The target was a PrcB C-terminal domain-containing protein from Psychroflexus.

Target sequence: MLKKLIVLSLVITGISCKSYQDPSTENMTIIHQSELTGNGEEGINGSYHVIENQEDWNALEEKMNSINDQRIKMDPVNFKNEMIIALFSEVKNSGGHSIKIKEITQKDNQVIIKVEETSPRGLATSMMTQPYYIAKIPKTDKVIEFETTDRLRK

Starting minibinder sequence: MEATVELELDEDGRIRRARVSMPGRTLEIVVPSSRPIIQKFSYRGERYVLEVDQDEDGRPRARLRRA

Computed backbone of the complex, before any changes:
Amino acid sequence: MLKKLIVLSLVITGISCKSYQDPSTENMTIIHQSELTGNGEEGINGSYHVIENQEDWNALEEKMNSINDQRIKMDPVNFKNEMIIALFSEVKNSGGHSIKIKEITQKDNQVIIKVEETSPRGLATSMMTQPYYIAKIPKTDKVIEFETTDRLRK
Amino acid sequence: MEATVELELDEDGRIRRARVSMPGRTLEIVVPSSRPIIQKFSYRGERYVLEVDQDEDGRPRARLRRA
Repeated sequence: MLKKLIVLSLVITGISCKSYQDPSTENMTIIHQSELTGNGEEGINGSYHVIENQEDWNALEEKMNSINDQRIKMDPVNFKNEMIIALFSEVKNSGGHSIKIKEITQKDNQVIIKVEETSPRGLATSMMTQPYYIAKIPKTDKVIEFETTDRLRK
Repeated sequence: MEATVELELDEDGRIRRARVSMPGRTLEIVVPSSRPIIQKFSYRGERYVLEVDQDEDGRPRARLRRA
């Protein structure tokens, strides 16, 4: 009697632990994807940012706009319901580099953000650039996992 | 070859920033709260995992390991 109930509970638990969600960028909105061109003088290292409030967002935006006269315009973010993921590569010695969110997977206990950094394969401009990718996602309290893959462009 | 892991804390003792420094590569996570964060990445053909969380006493901690 008891042993049969335990086996039944394990089967139910095993099924409910599987993820049924497809990999998705649903509800992700790209705010901006480009390159900083201040030769690293913006003072932003290669970094991944999880931004949950307006003060931290304003501080990052101010750094991004600290060098060049052309201001990067950003759409508004509602931090009651949304948060920002901002990805910065290290400063590169050439163009042709990029960074992006390839995929976001929602799980019960975590959000997995797959990041792809791409490098050029020898056809590149000789100038310093710093790729970045900024998106907003629905606000979450889950653990955030970044999974970075490096690729060489064809 | 050496890797260093640095934590910068705010005035309340929460993690403000975690930084991994390796020859030719520096990676940062900027976190204004004590949210647990995991970062998986490659360096010189090997996979690494950085875990930024709290220990059992609630103290901030960052641990770097090979995957």

All structures here were computed rather than measured, so every effect on binding is a prediction.

## Mutant 1: positions 16 and 36

The first mutant combined R to E at position 16 with P to S at position 36. Binder R16, on strand 2, had formed a salt bridge with target D56. P36, in a loop, had rested against target V143 and made a backbone hydrogen bond with I144.

Predicted affinity was essentially unchanged, and the starting design remained the parent. E16 had no lasting contact with the target, while S36 did what the proline had done. The D56 salt bridge therefore seemed dispensable.

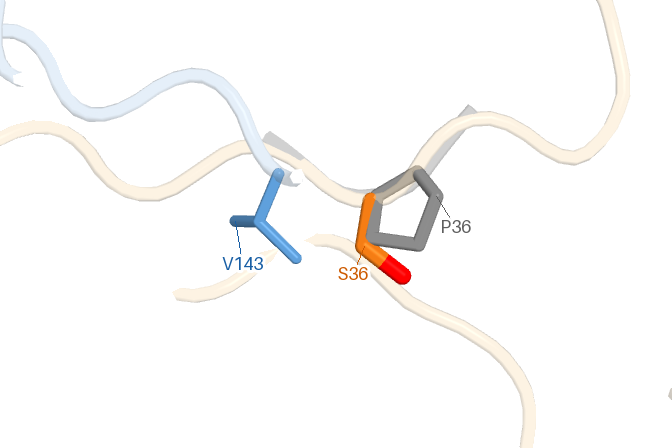
P to S at position 36 beside target V143, with the old binder laid onto the new pose; close-ups show old side chains in gray, new ones in orange and target residues in blue. Here and below, any dashes link polar atoms that lie close in one sampled model; the text goes by what most predictions agree on, which may be fewer bonds.

## Mutant 2: positions 28 and 35

Next came E to N at position 28 and R to K at position 35. Binder E28, on strand 3, had hydrogen-bonded to target N45, packed against N45 and S47, and paired its backbone with G46 and Y48. The loop residue R35 had formed a salt bridge with target E52, hydrogen-bonded to the backbone of T140 and K142, and lain against D141 and I144.

The pair was predicted to weaken binding severely and was dropped. The complex could not be modeled with confidence. Lysine keeps the charge but lacks arginine's spread of hydrogen-bond donors, which may have mattered, though neither mutation was tested alone.

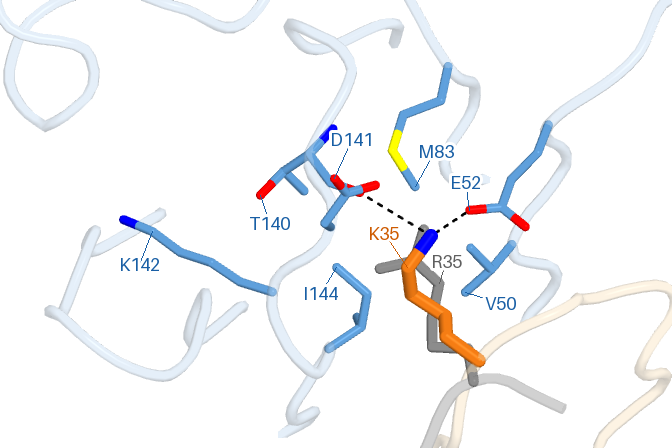
R to K at position 35, with target V50, E52, M83, T140, D141, K142 and I144.

## Mutant 3: position 30

Here the only mutation was V to G at position 30, on strand 3. The valine had packed against target H49 and paired its backbone with Y48 and V50.

This was expected to hurt binding, so the parent stayed. G30 retained the bond to Y48 but lost both the V50 bond and the H49 packing. Removing the side chain probably uncovered the histidine and loosened the strand.

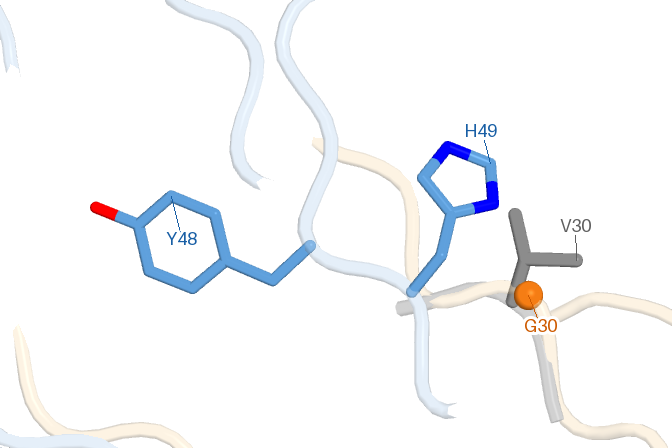
V to G at position 30, with target Y48 and H49.

## Mutant 4: positions 28 and 42

E to Q at position 28 was paired with S to P at position 42. Binder E28 had engaged the target from N45 to Y48, whereas S42, on strand 4, had only grazed target T148 and D150.

By the model, this mutant was much less likely to bind, and it was discarded. No reliable pose emerged, leaving no contacts to explain the loss or assign it to either mutation.

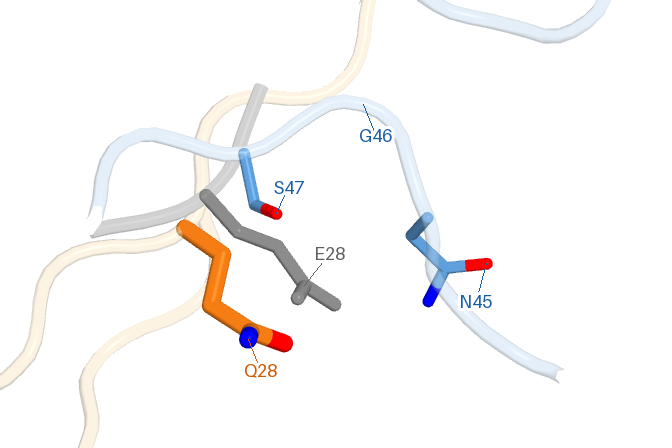
E to Q at position 28, with target N45, G46 and S47 and the mutant laid onto the earlier design's pose.

## Mutant 5: position 42

S to P at position 42 was then made alone, replacing the serine that had lightly touched target T148 and D150.

Predicted affinity was higher, and this mutant became the parent. P42 packed against T148, its ring presumably offering the threonine a better nonpolar surface than serine had. The preceding loss thus pointed to Q28, alone or in combination with the proline.

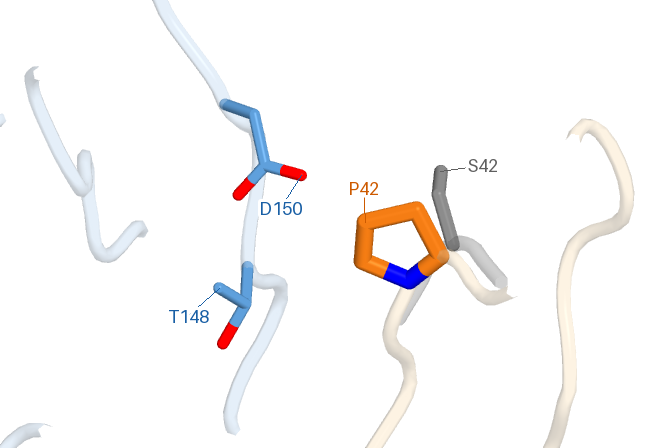
S to P at position 42, with target T148 and D150.

## Mutant 6: position 40

This mutant carried K to V at position 40, on strand 4. The lysine had lain against target E145 and E147, formed a salt bridge with E145, and paired its backbone with F146 and T148.

The mutation was predicted to impair binding and was not kept. V40 preserved the packing and backbone bonds, but the salt bridge was gone, as was a hydrogen bond from binder R47 to the backbone of target T148. Packing alone seemed insufficient beside these acidic residues.

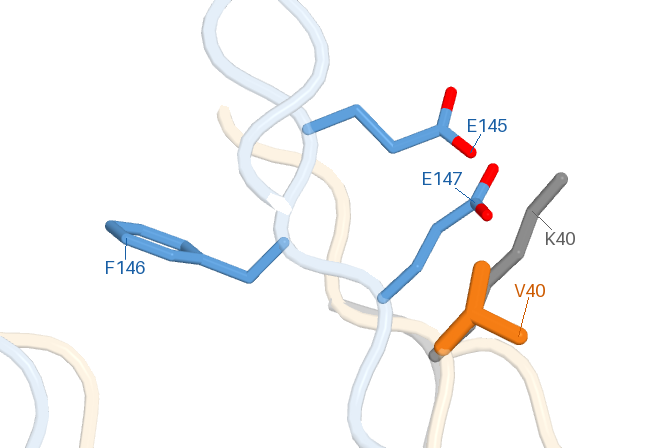
K to V at position 40, with target E145, F146 and E147.

## Mutant 7: position 40

K to E at position 40 reversed the charge on the binder side chain that had lain between target E145 and E147.

Predicted affinity was far lower, and the lysine was retained. The backbone bonds survived, but E40 put a negative charge close to both glutamates, and nearby packing shifted. Repulsion was the likely cause, consistent with the order at this site: positive, then neutral, then negative.

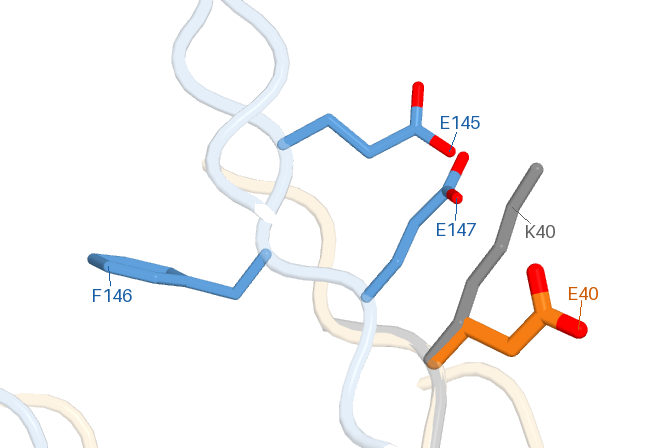
K to E at position 40, with target E145, F146 and E147.

## Mutant 8: positions 27 and 36

L to E at position 27 came with P to I at position 36. Binder L27, on strand 3, had just brushed target G46, and P36 had contacted V143 and the backbone of I144.

Together they were expected to hurt binding badly, and neither was kept. The model found no trustworthy pose. A charge at 27 or a branched side chain at 36 could have disturbed the fit, but the two could not be separated.

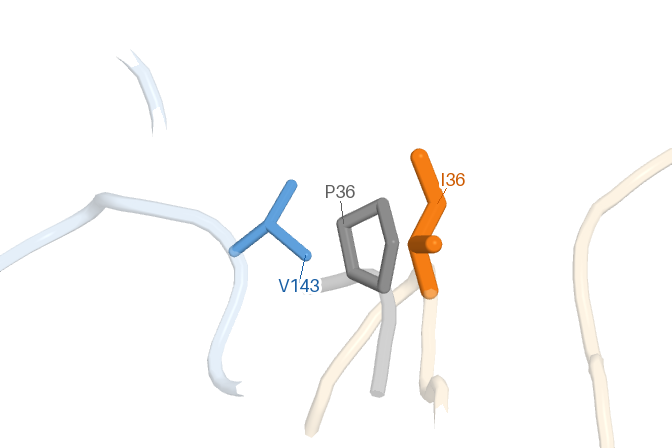
P to I at position 36, with target V143 and the mutant laid onto the earlier design's pose.

## Mutant 9: positions 30 and 31

The mutations were V to F at position 30 and V to P at position 31. Binder V30 had packed on target H49 and paired with the backbone of Y48 and V50. V31, in the following loop, had made only glancing contact with V50.

The pair was predicted to strengthen binding, and both entered the parent. F30 kept the valine's contacts and also reached target S47, while P31 remained marginal. Binder I29 gained packing on target F146, although R35 and P36 lost their contacts with I144. The aromatic ring plausibly covered more of the target strand, but the proline might also have contributed.

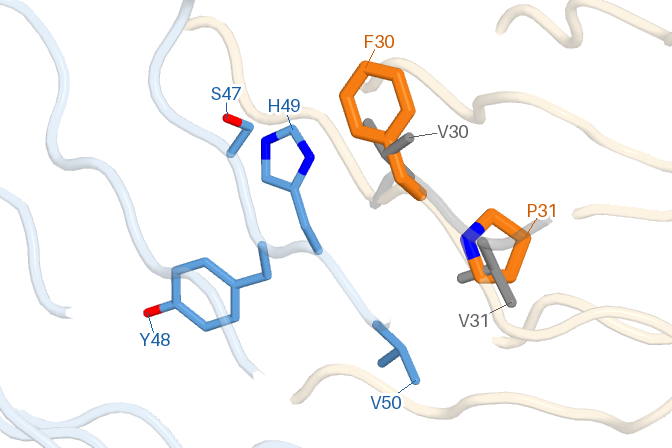
V to F at position 30 and V to P at position 31, with target S47, Y48, H49 and V50.

## Mutant 10: positions 37 and 39

On strand 4, I to A at position 37 accompanied Q to Y at position 39. In the parent, I37 had packed against target I144 and F146, and Q39 against Y48.

The model made this mutant more likely to bind, and it became the new parent. A37 scarcely touched I144, but Y39 packed against both Y48 and F146. Binder L27 now reached Y48 too, while E28 and F30 lost contact with S47, and I29 with F146. The tyrosine seemed to suit the target's aromatic pair, perhaps using room freed by the alanine, though neither was tested alone.

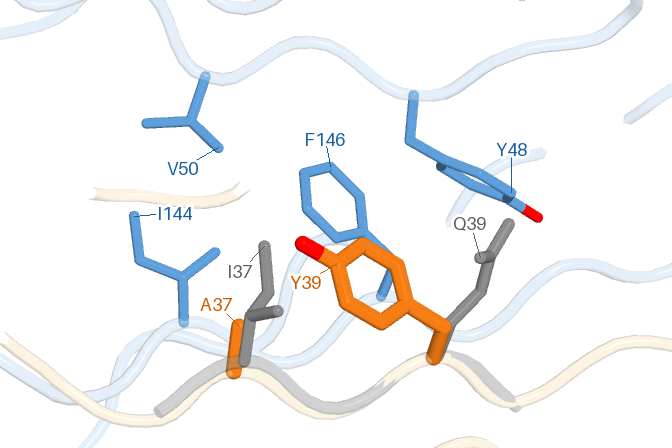
Q to Y at position 39 and I to A at position 37, with target Y48, V50, I144 and F146.

## Mutant 11: positions 30 and 37

F to L at position 30 was combined with A to W at position 37. Binder F30 had lain on target H49, and A37 had sat at the edge of I144.

A large drop in affinity was predicted, so the parent was unchanged. L30 kept the H49 packing and backbone bonds, and W37, for all its bulk, only skimmed V143 and I144. Some contacts appeared elsewhere, but binder T26 lost target N45, I29 lost Y48, and S33 lost its backbone bond to E52. Either mutation could have caused this rearrangement.

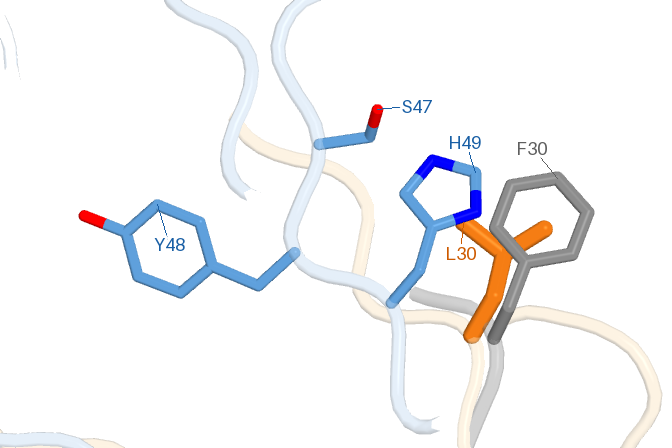
F to L at position 30, with target S47, Y48 and H49.

## Mutant 12: position 30

F to V at position 30 restored the original residue in place of the ring on target H49, leaving binder P31 intact.

The reversion was predicted to weaken binding and was set aside. V30 made the same kinds of contact, so these did not explain the difference, though binder R17 now lay near the like-charged target K63. The comparison did show that phenylalanine itself was favored, possibly because it covered the histidine more fully.

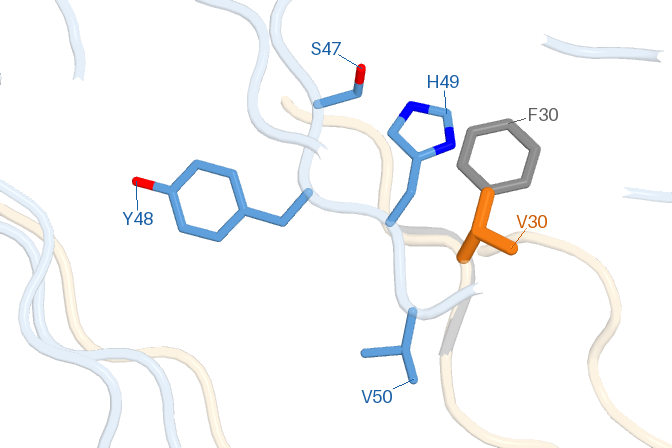
F to V at position 30, with target S47, Y48, H49 and V50.

## Mutant 13: positions 30 and 57

This mutant had F to G at position 30 and D to R at position 57. Binder F30 had packed on target H49, while the loop residue D57 had no persistent target contact.

Binding was predicted to be greatly impaired, and both mutations were dropped. G30 kept its backbone bonds but left H49, binder T26 lost target N45, and L27 and I29 lost Y48. Since R57 also stayed clear of the target, the glycine was the likelier cause, in keeping with its earlier effect.

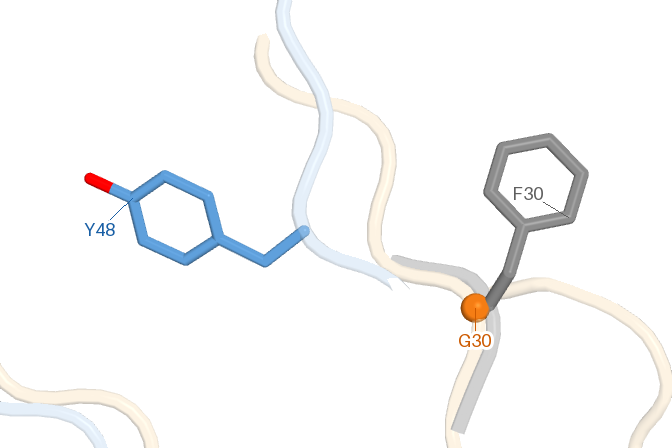
F to G at position 30, with target Y48 and the old binder laid onto the new pose.

## Mutant 14: positions 39 and 47

Y to E at position 39 was made with R to E at position 47. Binder Y39 had packed on target Y48 and F146, and binder R47, on strand 5, had hydrogen-bonded to the backbone of T148.

Predicted affinity was lower, and the parent stood. E39 touched Y48 but not F146, and E47 made no stable contact. Binder L27 and I29 also left Y48, with I29 moving onto F146. Poorer aromatic packing and the missing hydrogen bond could each have contributed.

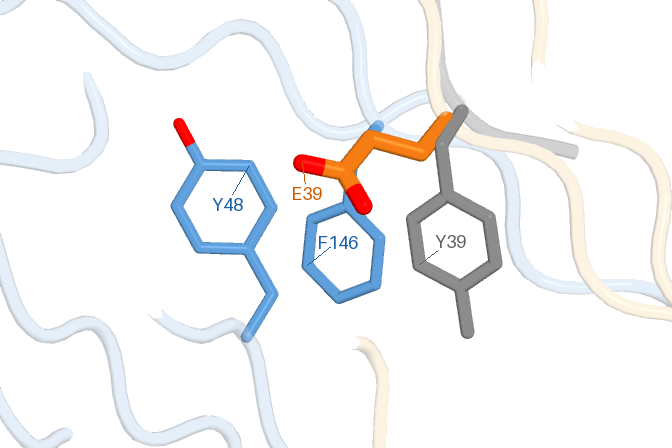
Y to E at position 39, with target Y48 and F146 and the old binder laid onto the new pose.

## Mutant 15: positions 27 and 37

L to K at position 27 was joined by A to M at position 37. Binder L27 had packed against target Y48, and A37 had hardly reached I144.

The combination was expected to hurt binding substantially and was not adopted. The binder took a different pose, with K27 forming a salt bridge to target E52 and M37 packing on F146. These contacts apparently did not make up for the original arrangement, and which mutation drove the move was unclear.

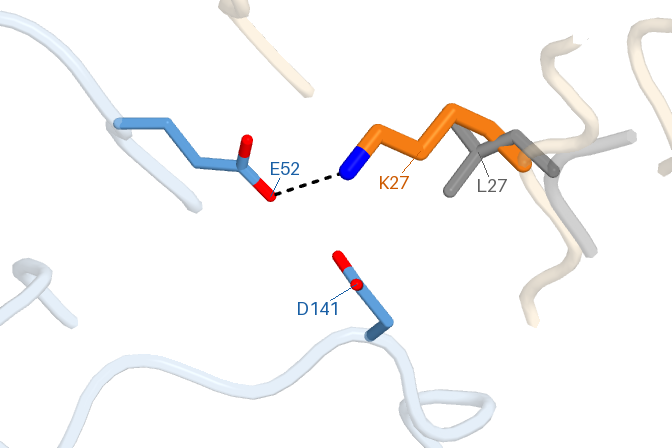
L to K at position 27, with target E52 and D141 and the old binder laid onto the new pose.

## Mutant 16: positions 28 and 38

The mutations here were E to M at position 28 and I to M at position 38. Binder E28 had hydrogen-bonded to and packed on target N45. I38, on strand 4, had packed on E145 and paired its backbone with I144 and F146.

Predicted affinity stayed about level, and the parent was retained. Both methionines preserved the packing and backbone pairing, although the hydrogen bond to N45 disappeared. That bond thus seemed unnecessary here, so its loss alone was unlikely to explain the earlier results with N28 and Q28.

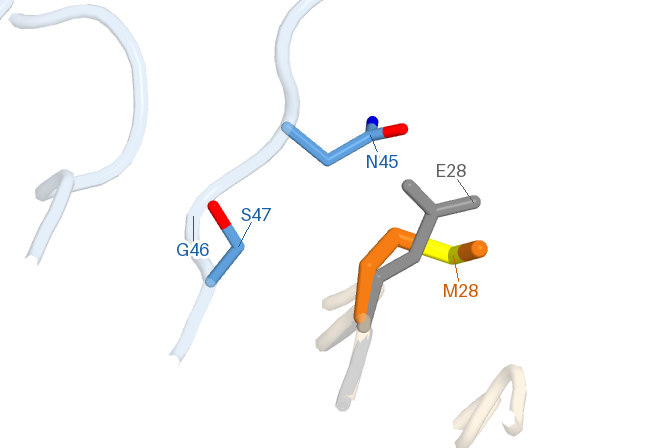
E to M at position 28, with target N45, G46 and S47.

## Mutant 17: positions 30 and 36

F to E at position 30 was paired with P to N at position 36. Binder F30 had covered target H49, and P36 had rested on V143.

By the model, binding was far less likely, and neither mutation was kept. No dependable pose was obtained. Losing the ring fitted the other results at position 30, but a contribution from N36 could not be excluded.

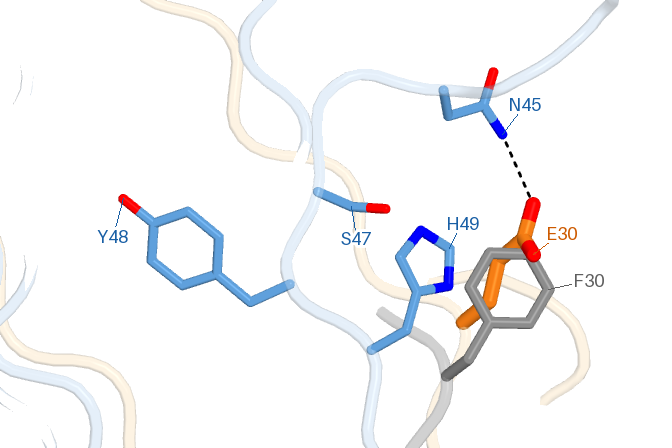
F to E at position 30, with target N45, S47, Y48 and H49.

## The best design

Mutant 10 was the best overall, with much higher predicted affinity than the starting design and a confidently modeled interface. It carried F30, P31, A37, Y39 and P42.

Final sequence: MEATVELELDEDGRIRRARVSMPGRTLEIFPPSSRPAIYKFPYRGERYVLEVDQDEDGRPRARLRRA

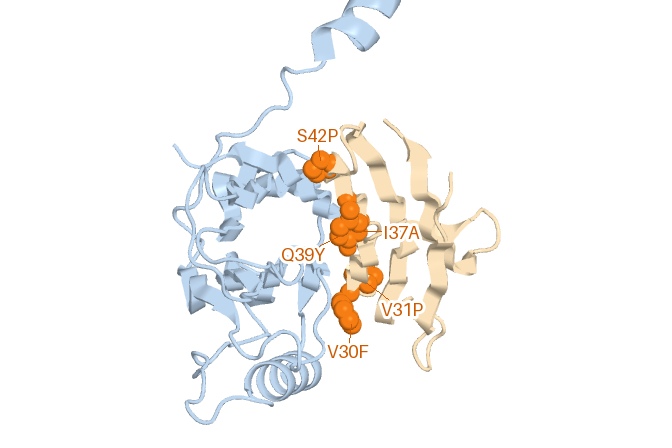
The whole final complex, with the target in pale blue, the binder in pale orange and side chains that differ from the start as orange spheres.

## What the target wanted

The predictions favored a binder that paired with two target strands: binder positions 28 and 30 along target G46 to V50, and positions 38 and 40 along I144 to T148. On that framework, the clearest preferences were phenylalanine at 30 over target H49, a positive charge at 40 beside E145 and E147, and proline at 42 against T148. Tyrosine at 39, against target Y48 and F146, was favored together with alanine at 37.

The best design also kept nonpolar L27 and I29 on target Y48, R35 at E52 and the T140 to K142 loop, and R47 at the T148 backbone, though none was tested alone. The salt bridge from binder position 16 seemed optional, and methionines at 28 and 38 were tolerated together.

The predictions argued against a smaller side chain at binder position 30 and a neutral or, especially, acidic one at 40. With less certainty, because the evidence came from paired mutations, they also disfavored a charge at 27, an amide at 28, lysine at 35, isoleucine or asparagine at 36, bulk at 37 alongside Y39, and glutamate at 39 and 47.